# A helical minibinder against Stage V sporulation protein T

The target is Stage V sporulation protein T from Oscillospiraceae.

Target sequence: MGDLSDFAGQLCESIYKNTGHLAAISDRDTVIALSGGHRRELGDKRVSNALEQLMEQRKSYRYAPGGQPVPVVDGSDHHTVGVAAPILAEGDVLGSVVLVTQADEPPLSEDDQKLAQTIASFLGRQMES

Starting binder: RRRRRREESEEERRRRRRRARRTMIALIRILALVFSKTNDRRFLRILFKIFADILRAALRRLA

All structures and outcomes described here are computed predictions, not experimental measurements.

## 1. T23->E, F43->M, I50->D

Binder T23, in helix 1, touches target F122 and hydrogen-bonds to Q126. In helix 2, F43 meets target K114 and L115, and I50 meets target S14, I15, N18 and L115. Predicted binding deteriorates, so the starting design remains the incumbent, the best so far. The variant has no reliable placement, plausibly because carboxylates are costly to bury against nonpolar surfaces.

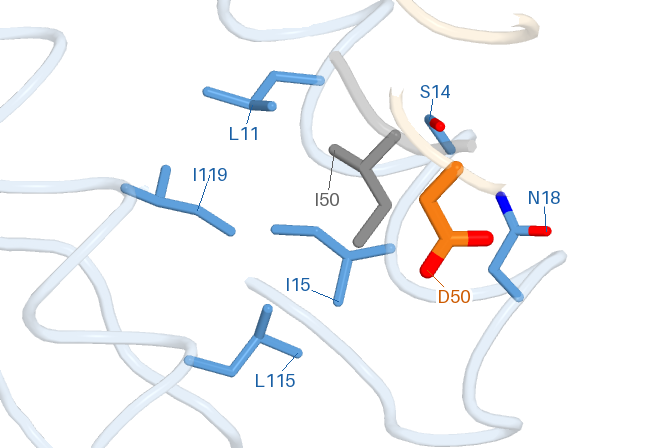
I50->D overlaid on the earlier pose near target S14, I15, N18 and L115, with the old side chain gray, the new one orange and target residues blue. Throughout, dashed lines are the polar contacts of just the one model drawn; a bond that most other predictions lack is treated as absent in the text.

## 2. I30->H, A58->M, A63->N

Binder I30 lies against target S121, F122 and R125, A58 touches target F7, and the terminal A63 makes no lasting contact. The modeled complex is stabilized, and this variant becomes the incumbent. H30 hydrogen-bonds to the backbone of target T118 while keeping S121 and F122, and M58 stays on target F7. The added bond and methionine's longer reach may outweigh contacts lost by binder R22, T23 and A26.

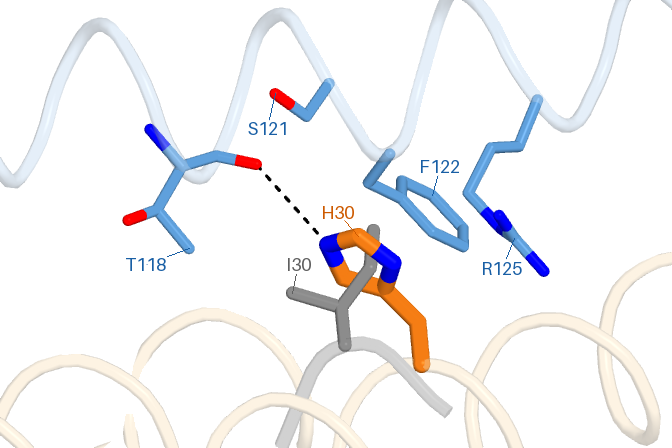
I30->H beside target T118, S121, F122 and R125.

## 3. R19->N, T23->S, F43->A

Binder R19 grazes target D3 and D6, T23 bonds to target Q126, and F43 covers target K114 and L115. The predicted effect on binding is detrimental, and the incumbent stays. The pose is uncertain. Every replacement is smaller, and alanine probably leaves target L115 poorly covered.

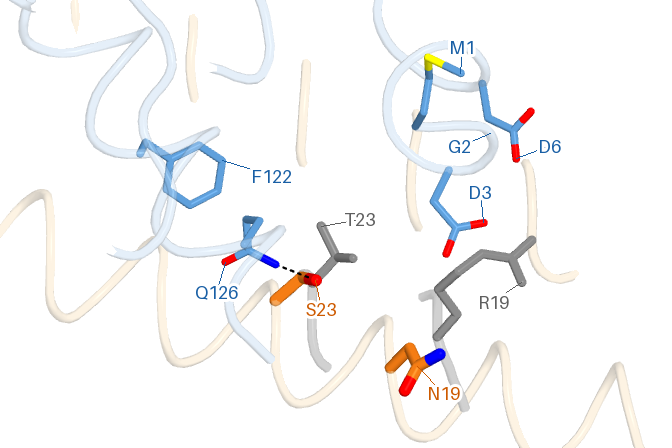
T23->S and R19->N with target D3, D6, F122 and Q126.

## 4. R22->Q, K49->Y, D53->R

Binder R22 has no steady partner, and K49 touches target N18. D53 hydrogen-bonds to target S14 and N18 and forms a salt bridge with K17. The variant's complex is expected to form far less readily, and the mutations are dropped. No dependable pose emerges. A likely contributor is the charge reversal at 53, which replaces attraction to target K17 with repulsion.

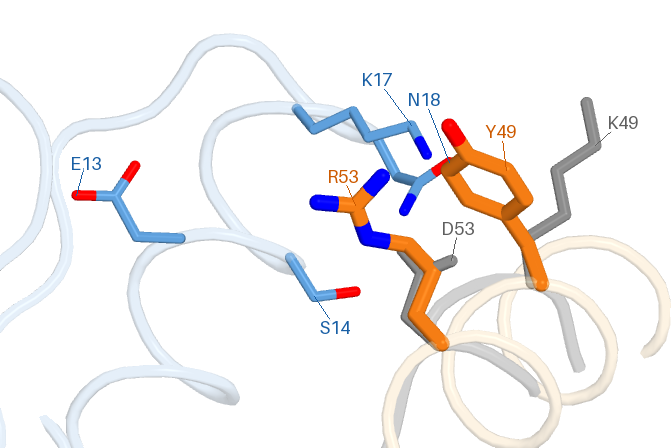
D53->R and K49->Y overlaid on the earlier pose near target S14, K17 and N18.

## 5. A26->I, D53->E, I54->L

Binder A26 only brushes target F122 and Q126, D53 engages target S14, K17 and N18, and I54 touches target Q10 and L11. These mutations are predicted to strengthen binding and are carried forward. I26 rests on target F122, R125 and Q126, while L54 adds target F7 and F122. E53 keeps the polar bonds and also lies along target K17. Fuller nonpolar coverage with the charge preserved probably explains the gain.

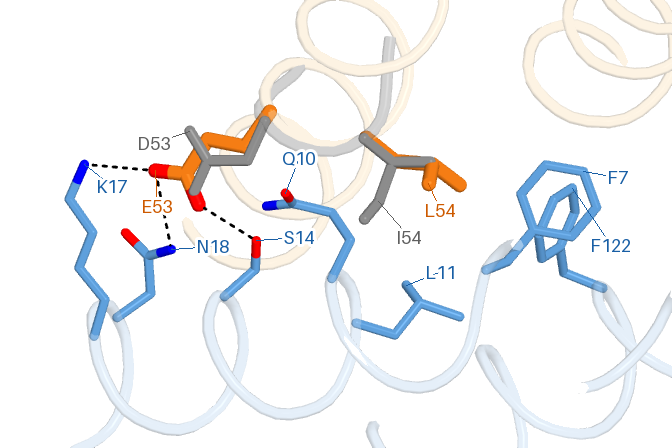
D53->E and I54->L with target F7, Q10, S14, K17, N18 and F122.

## 6. R22->V, L47->I, F51->Q

Binder R22 now hydrogen-bonds to the backbone of target R125, Q126 and E128. L47 touches target T118, and F51 meets target F122. Predicted binding is far weaker than that of the incumbent, which stands. The variant cannot be placed with confidence. Valine lacks arginine's side-chain donors, and glutamine is probably a poor partner for the target's aromatic ring.

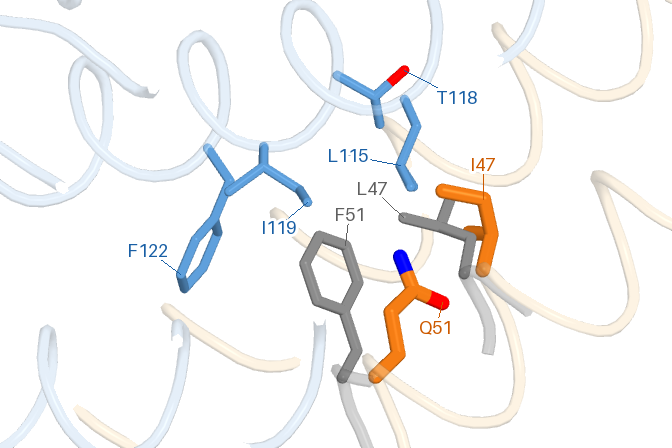
L47->I and F51->Q near target L115, T118, I119 and F122.

## 7. R3->K, L27->A, D40->S, F43->L

Binder R3 is off the interface, L27 touches target F122, and F43 meets target K114 and L115. In the loop between the helices, D40 sits near the like-charged target D111. Predicted binding improves, giving a new incumbent. S40 hydrogen-bonds to target D111, which L43 also reaches, and A27 retains target F122. Binder H30 and V34 settle against target T118, and H30 bonds to target S121, although I50 loses some contact. Exchanging repulsion for a hydrogen bond is a plausible cause.

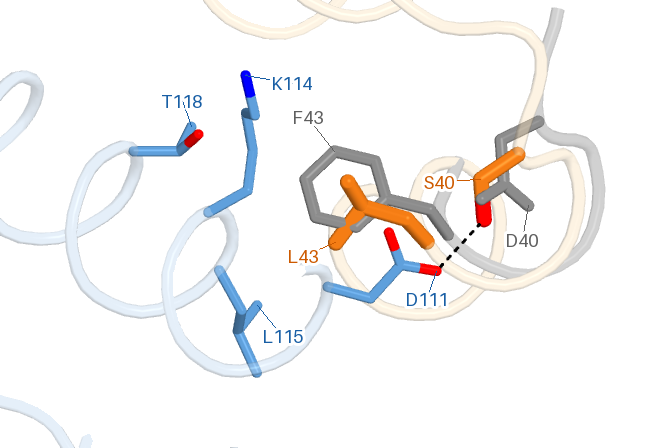
F43->L and D40->S beside target D111, K114 and L115.

## 8. R19->H, A27->S, I50->L

Binder R19 forms a salt bridge with target D6, A27 touches target F122, and I50 sits on target S14 and I15. The modeled complex is greatly destabilized, so nothing is kept. Its arrangement is uncertain. Histidine, shorter and mostly neutral, probably cannot sustain the salt bridge, and serine brings a hydroxyl to a nonpolar contact.

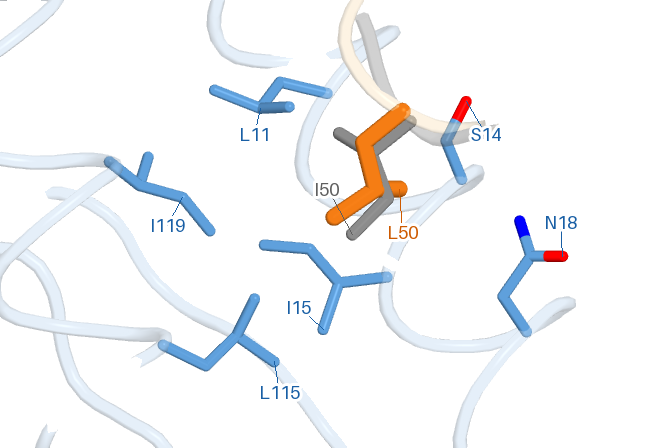
I50->L near target L11, S14, I15 and L115.

## 9. R19->H, I46->F, I50->L, L54->I

Binder R19 pairs with target D6, and I46 touches target T19 and L115. I50 meets target S14 and I15, and L54 meets target F7, Q10 and F122. The computed effect on binding is strongly detrimental, and the incumbent holds. No trustworthy pose results. Besides the likely loss of the salt bridge, the changes in bulk and branching may spoil the fit of helix 2.

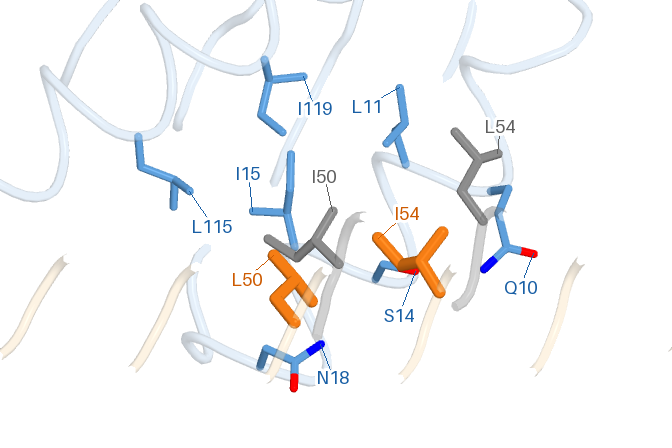
I50->L and L54->I overlaid on the earlier pose near target Q10, L11, S14 and I15.

## 10. A27->F, F51->W, A57->Y

Binder A27 touches target F122, F51 touches target I119 and F122, and A57 touches target Q10. The complex is predicted to form much less readily, and the variant is set aside. F27 keeps target F122 and Y57 adds target F7, but W51 has no lasting contact. Binder R22 and H30 also lose hydrogen bonds, suggesting that the larger rings crowd the interface.

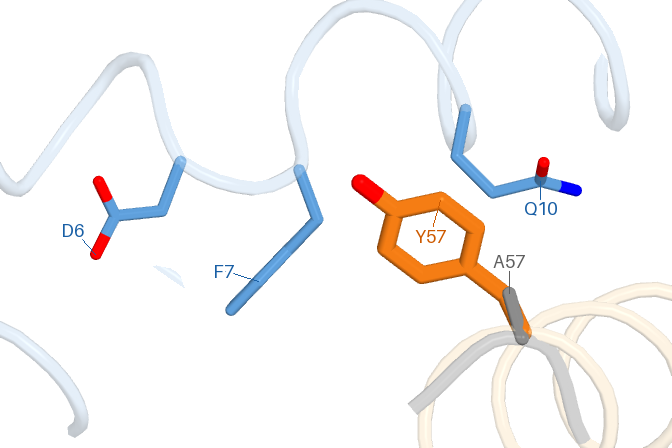
A57->Y beside target D6, F7 and Q10.

## 11. R19->Y, I26->S, E53->L

Binder R19 and E53 form salt bridges with target D6 and K17, respectively, and I26 covers target F122, R125 and Q126. The mutations are predicted to weaken binding sharply and are discarded. The binding geometry is unresolved. Removing both charges while shrinking a nonpolar contact probably undermines both helices.

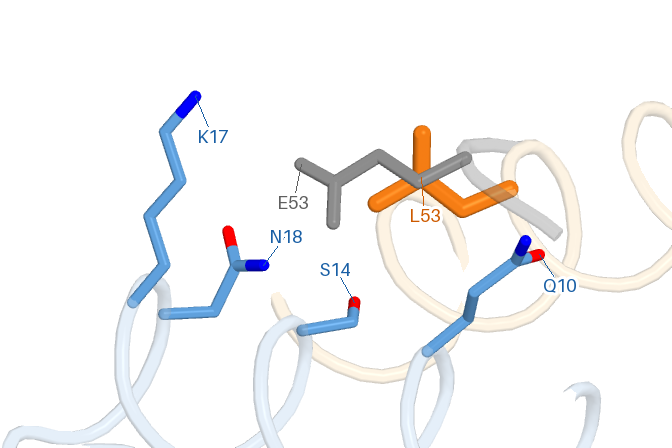
E53->L near target S14, K17 and N18.

## 12. L47->A, I50->L, E53->Q

Binder L47 lies on target L115, T118 and I119, I50 on target S14 and I15, and E53 bonds to target S14, K17 and N18. Modeled binding is much weaker than the incumbent's, which is retained. The variant finds no convincing position. Alanine may leave a cavity, and glutamine can hydrogen-bond but cannot form a salt bridge.

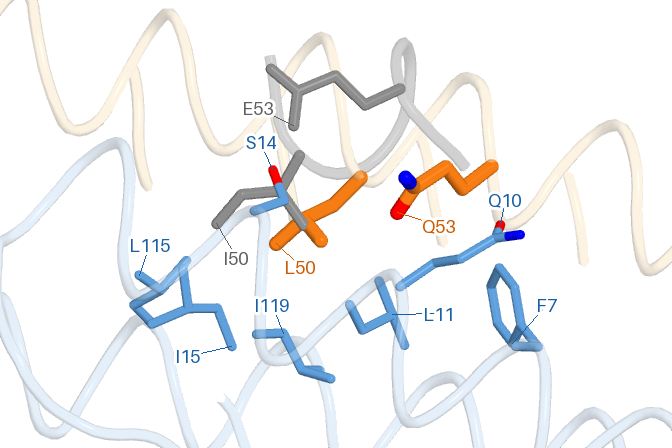
I50->L and E53->Q near target Q10, S14 and I15.

## 13. R19->F, R22->E, S40->Y, I50->V

Binder R19 pairs with target D6, R22 with the target's C-terminal backbone, and S40 with target D111. I50 touches target S14 and I15. Predicted binding deteriorates markedly, leaving the incumbent in place. F19 and E22 disengage, Y40 trades its hydrogen bond for contact with target K114, and V50 keeps its partners. The lost polar anchors seem the likeliest cause, despite a new salt bridge from binder R61 to target D6.

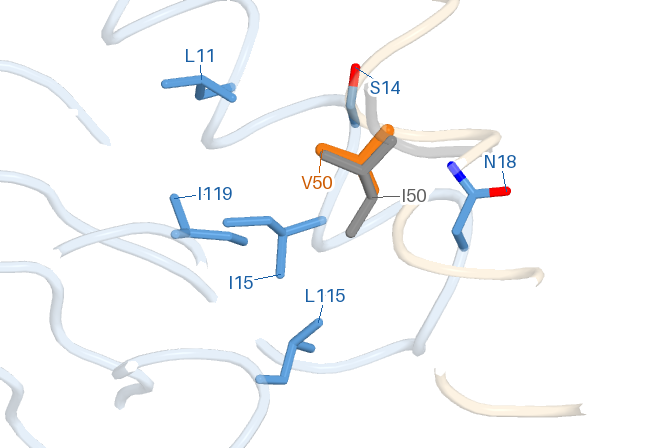
I50->V beside target S14, I15 and L115.

## 14. A27->I, I50->G, L54->E

Binder A27 and L54 both touch target F122, with L54 also on target F7 and Q10, while I50 meets target S14 and I15. The modeled complex is severely destabilized, and the incumbent stays. No pose is well supported. Glycine removes a side chain and tends to loosen helices, and glutamate probably suits the aromatic patch poorly.

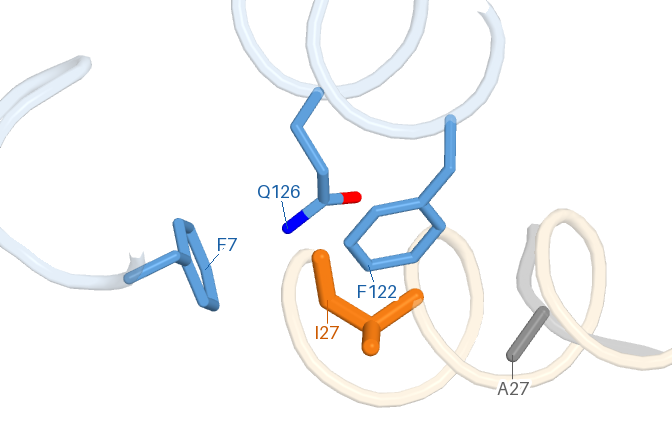
A27->I overlaid on the earlier pose near target F7, F122 and Q126.

## 15. H30->N, V34->M, I46->H

Binder H30 touches target T118 and R125 and hydrogen-bonds to S121 and the F122 backbone. V34 meets target T118, and I46 meets target T19 and L115. The predicted effect on binding is unfavorable, so these are not adopted. N30 bonds instead to target R125 and Q126, M34 keeps T118, and H46 loses L115. Binder R22 gives up its backbone bonds, which suggests that helix 1 has shifted.

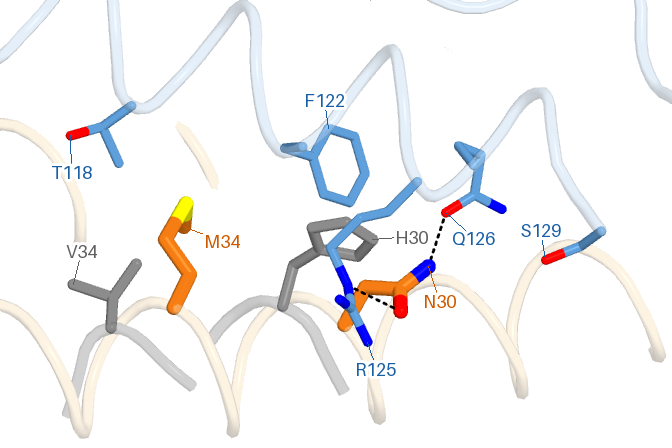
H30->N and V34->M near target T118, F122, R125 and Q126, with the old binder overlaid on the new pose.

## 16. L43->V, I50->L, F51->Q, L54->V

These binder residues line helix 2, reaching target D111, K114 and L115 (L43), S14 and I15 (I50), I119 and F122 (F51), and F7, Q10 and F122 (L54). The complex is expected to form far less readily, and the incumbent is kept. Placement is unreliable, probably because shorter and more polar side chains thin the hydrophobic face. I50->L recurs in losing variants but never appears alone, so its share is unknown.

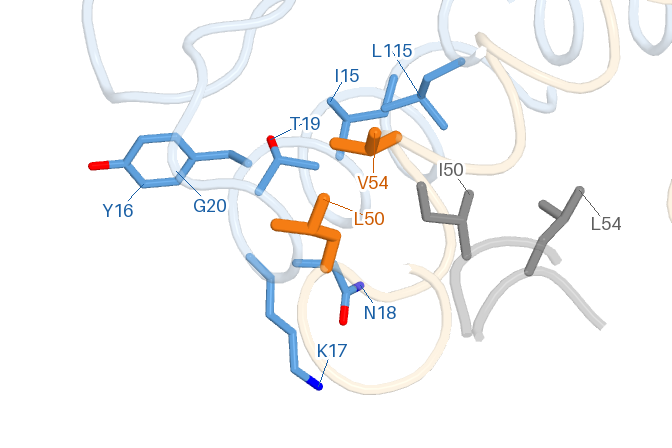
I50->L and L54->V overlaid on the earlier pose, with target I15, N18 and L115.

## 17. I25->R, T38->S, K49->L

Binder I25 and T38 have no steady target partner, and K49 touches target N18. The mutations are predicted to strengthen binding, and the variant becomes the incumbent. L49 still touches target N18, while R25 and S38 stay off the interface. The contacts do not explain the gain.

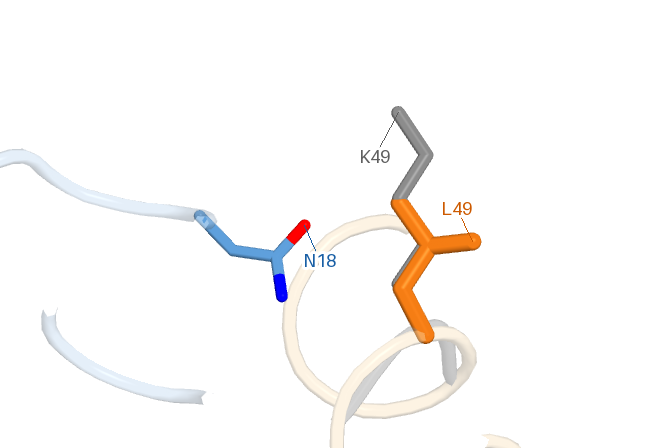
K49->L beside target N18.

## 18. L49->A, F51->L, M58->F

Binder L49 touches target N18, F51 meets target I119 and F122, and M58 meets target F7. Computed binding is far weaker than the incumbent's, so the variant is dropped. A49 scarcely reaches target N18, L51 loses target I119, and F58 stays on target F7. Neighboring contacts rearrange, with binder L54 leaving target F7. The smaller side chains at 49 and 51 may underfill the interface.

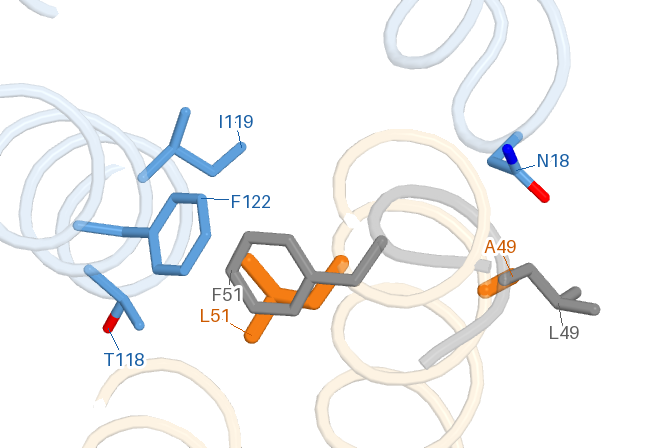
F51->L and L49->A with target N18, I119 and F122.

## 19. E8->L, A20->Y, L49->R

Binder E8 and A20 make no lasting target contact, and L49 touches target N18. Predicted binding improves, and the mutations are kept. R49 retains target N18, L8 and Y20 remain unengaged, and binder A27 and A57 lose their contacts. Nothing in these contacts accounts for the improvement.

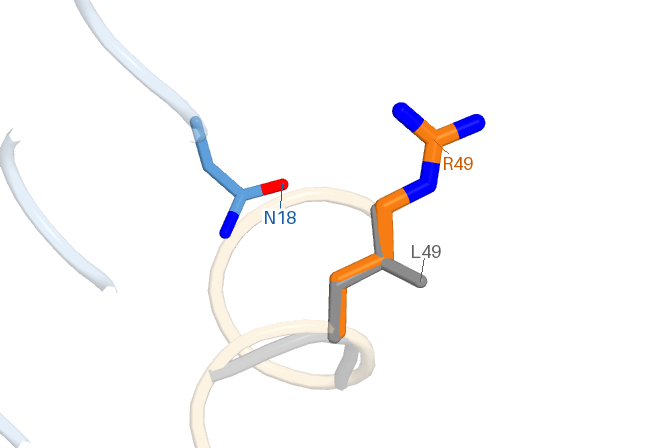
L49->R beside target N18.

## What the target asks of a binder

Variant 19 is the best overall, with a confidently modeled interface and predicted binding far better than that of the starting design.

Final binder: RRKRRRELSEEERRRRRRRYRRTMRIAIRHLALVFSKSNSRRLLRILFRIFAELLRAMLRRLN

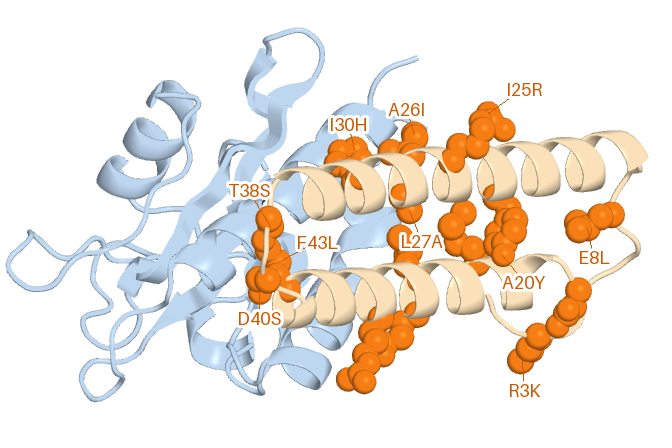
The final complex, with the target pale blue, the binder pale orange and side chains that differ from the start as orange spheres.

Because the mutations came in groups, preferences at single positions are inferences. The predictions favor a well-fitted hydrophobic face on binder helix 2: L43, I46 and L47 around target L115, I50 on target S14 and I15, F51 on target I119 and F122, and L54 and M58 on target F7. From helix 1, binder T23, I26 and H30 surround target F122, with T23 and H30 adding hydrogen bonds, and V34 covers target T118.

Around this core, they favor complementary polar groups: binder R19 for target D6, R22 for the target's C-terminal backbone, a small neutral donor at 40 for target D111, and glutamate at 53 for target S14, K17 and N18. Binder position 49 accepts either leucine or arginine against target N18.

They disfavor acids at binder positions 50 and 54, loss of the charges at 19, 22 and 53, and bulky replacements for A27. Even conservative substitutions for binder I50 or F51 appear only in variants predicted to bind more weakly.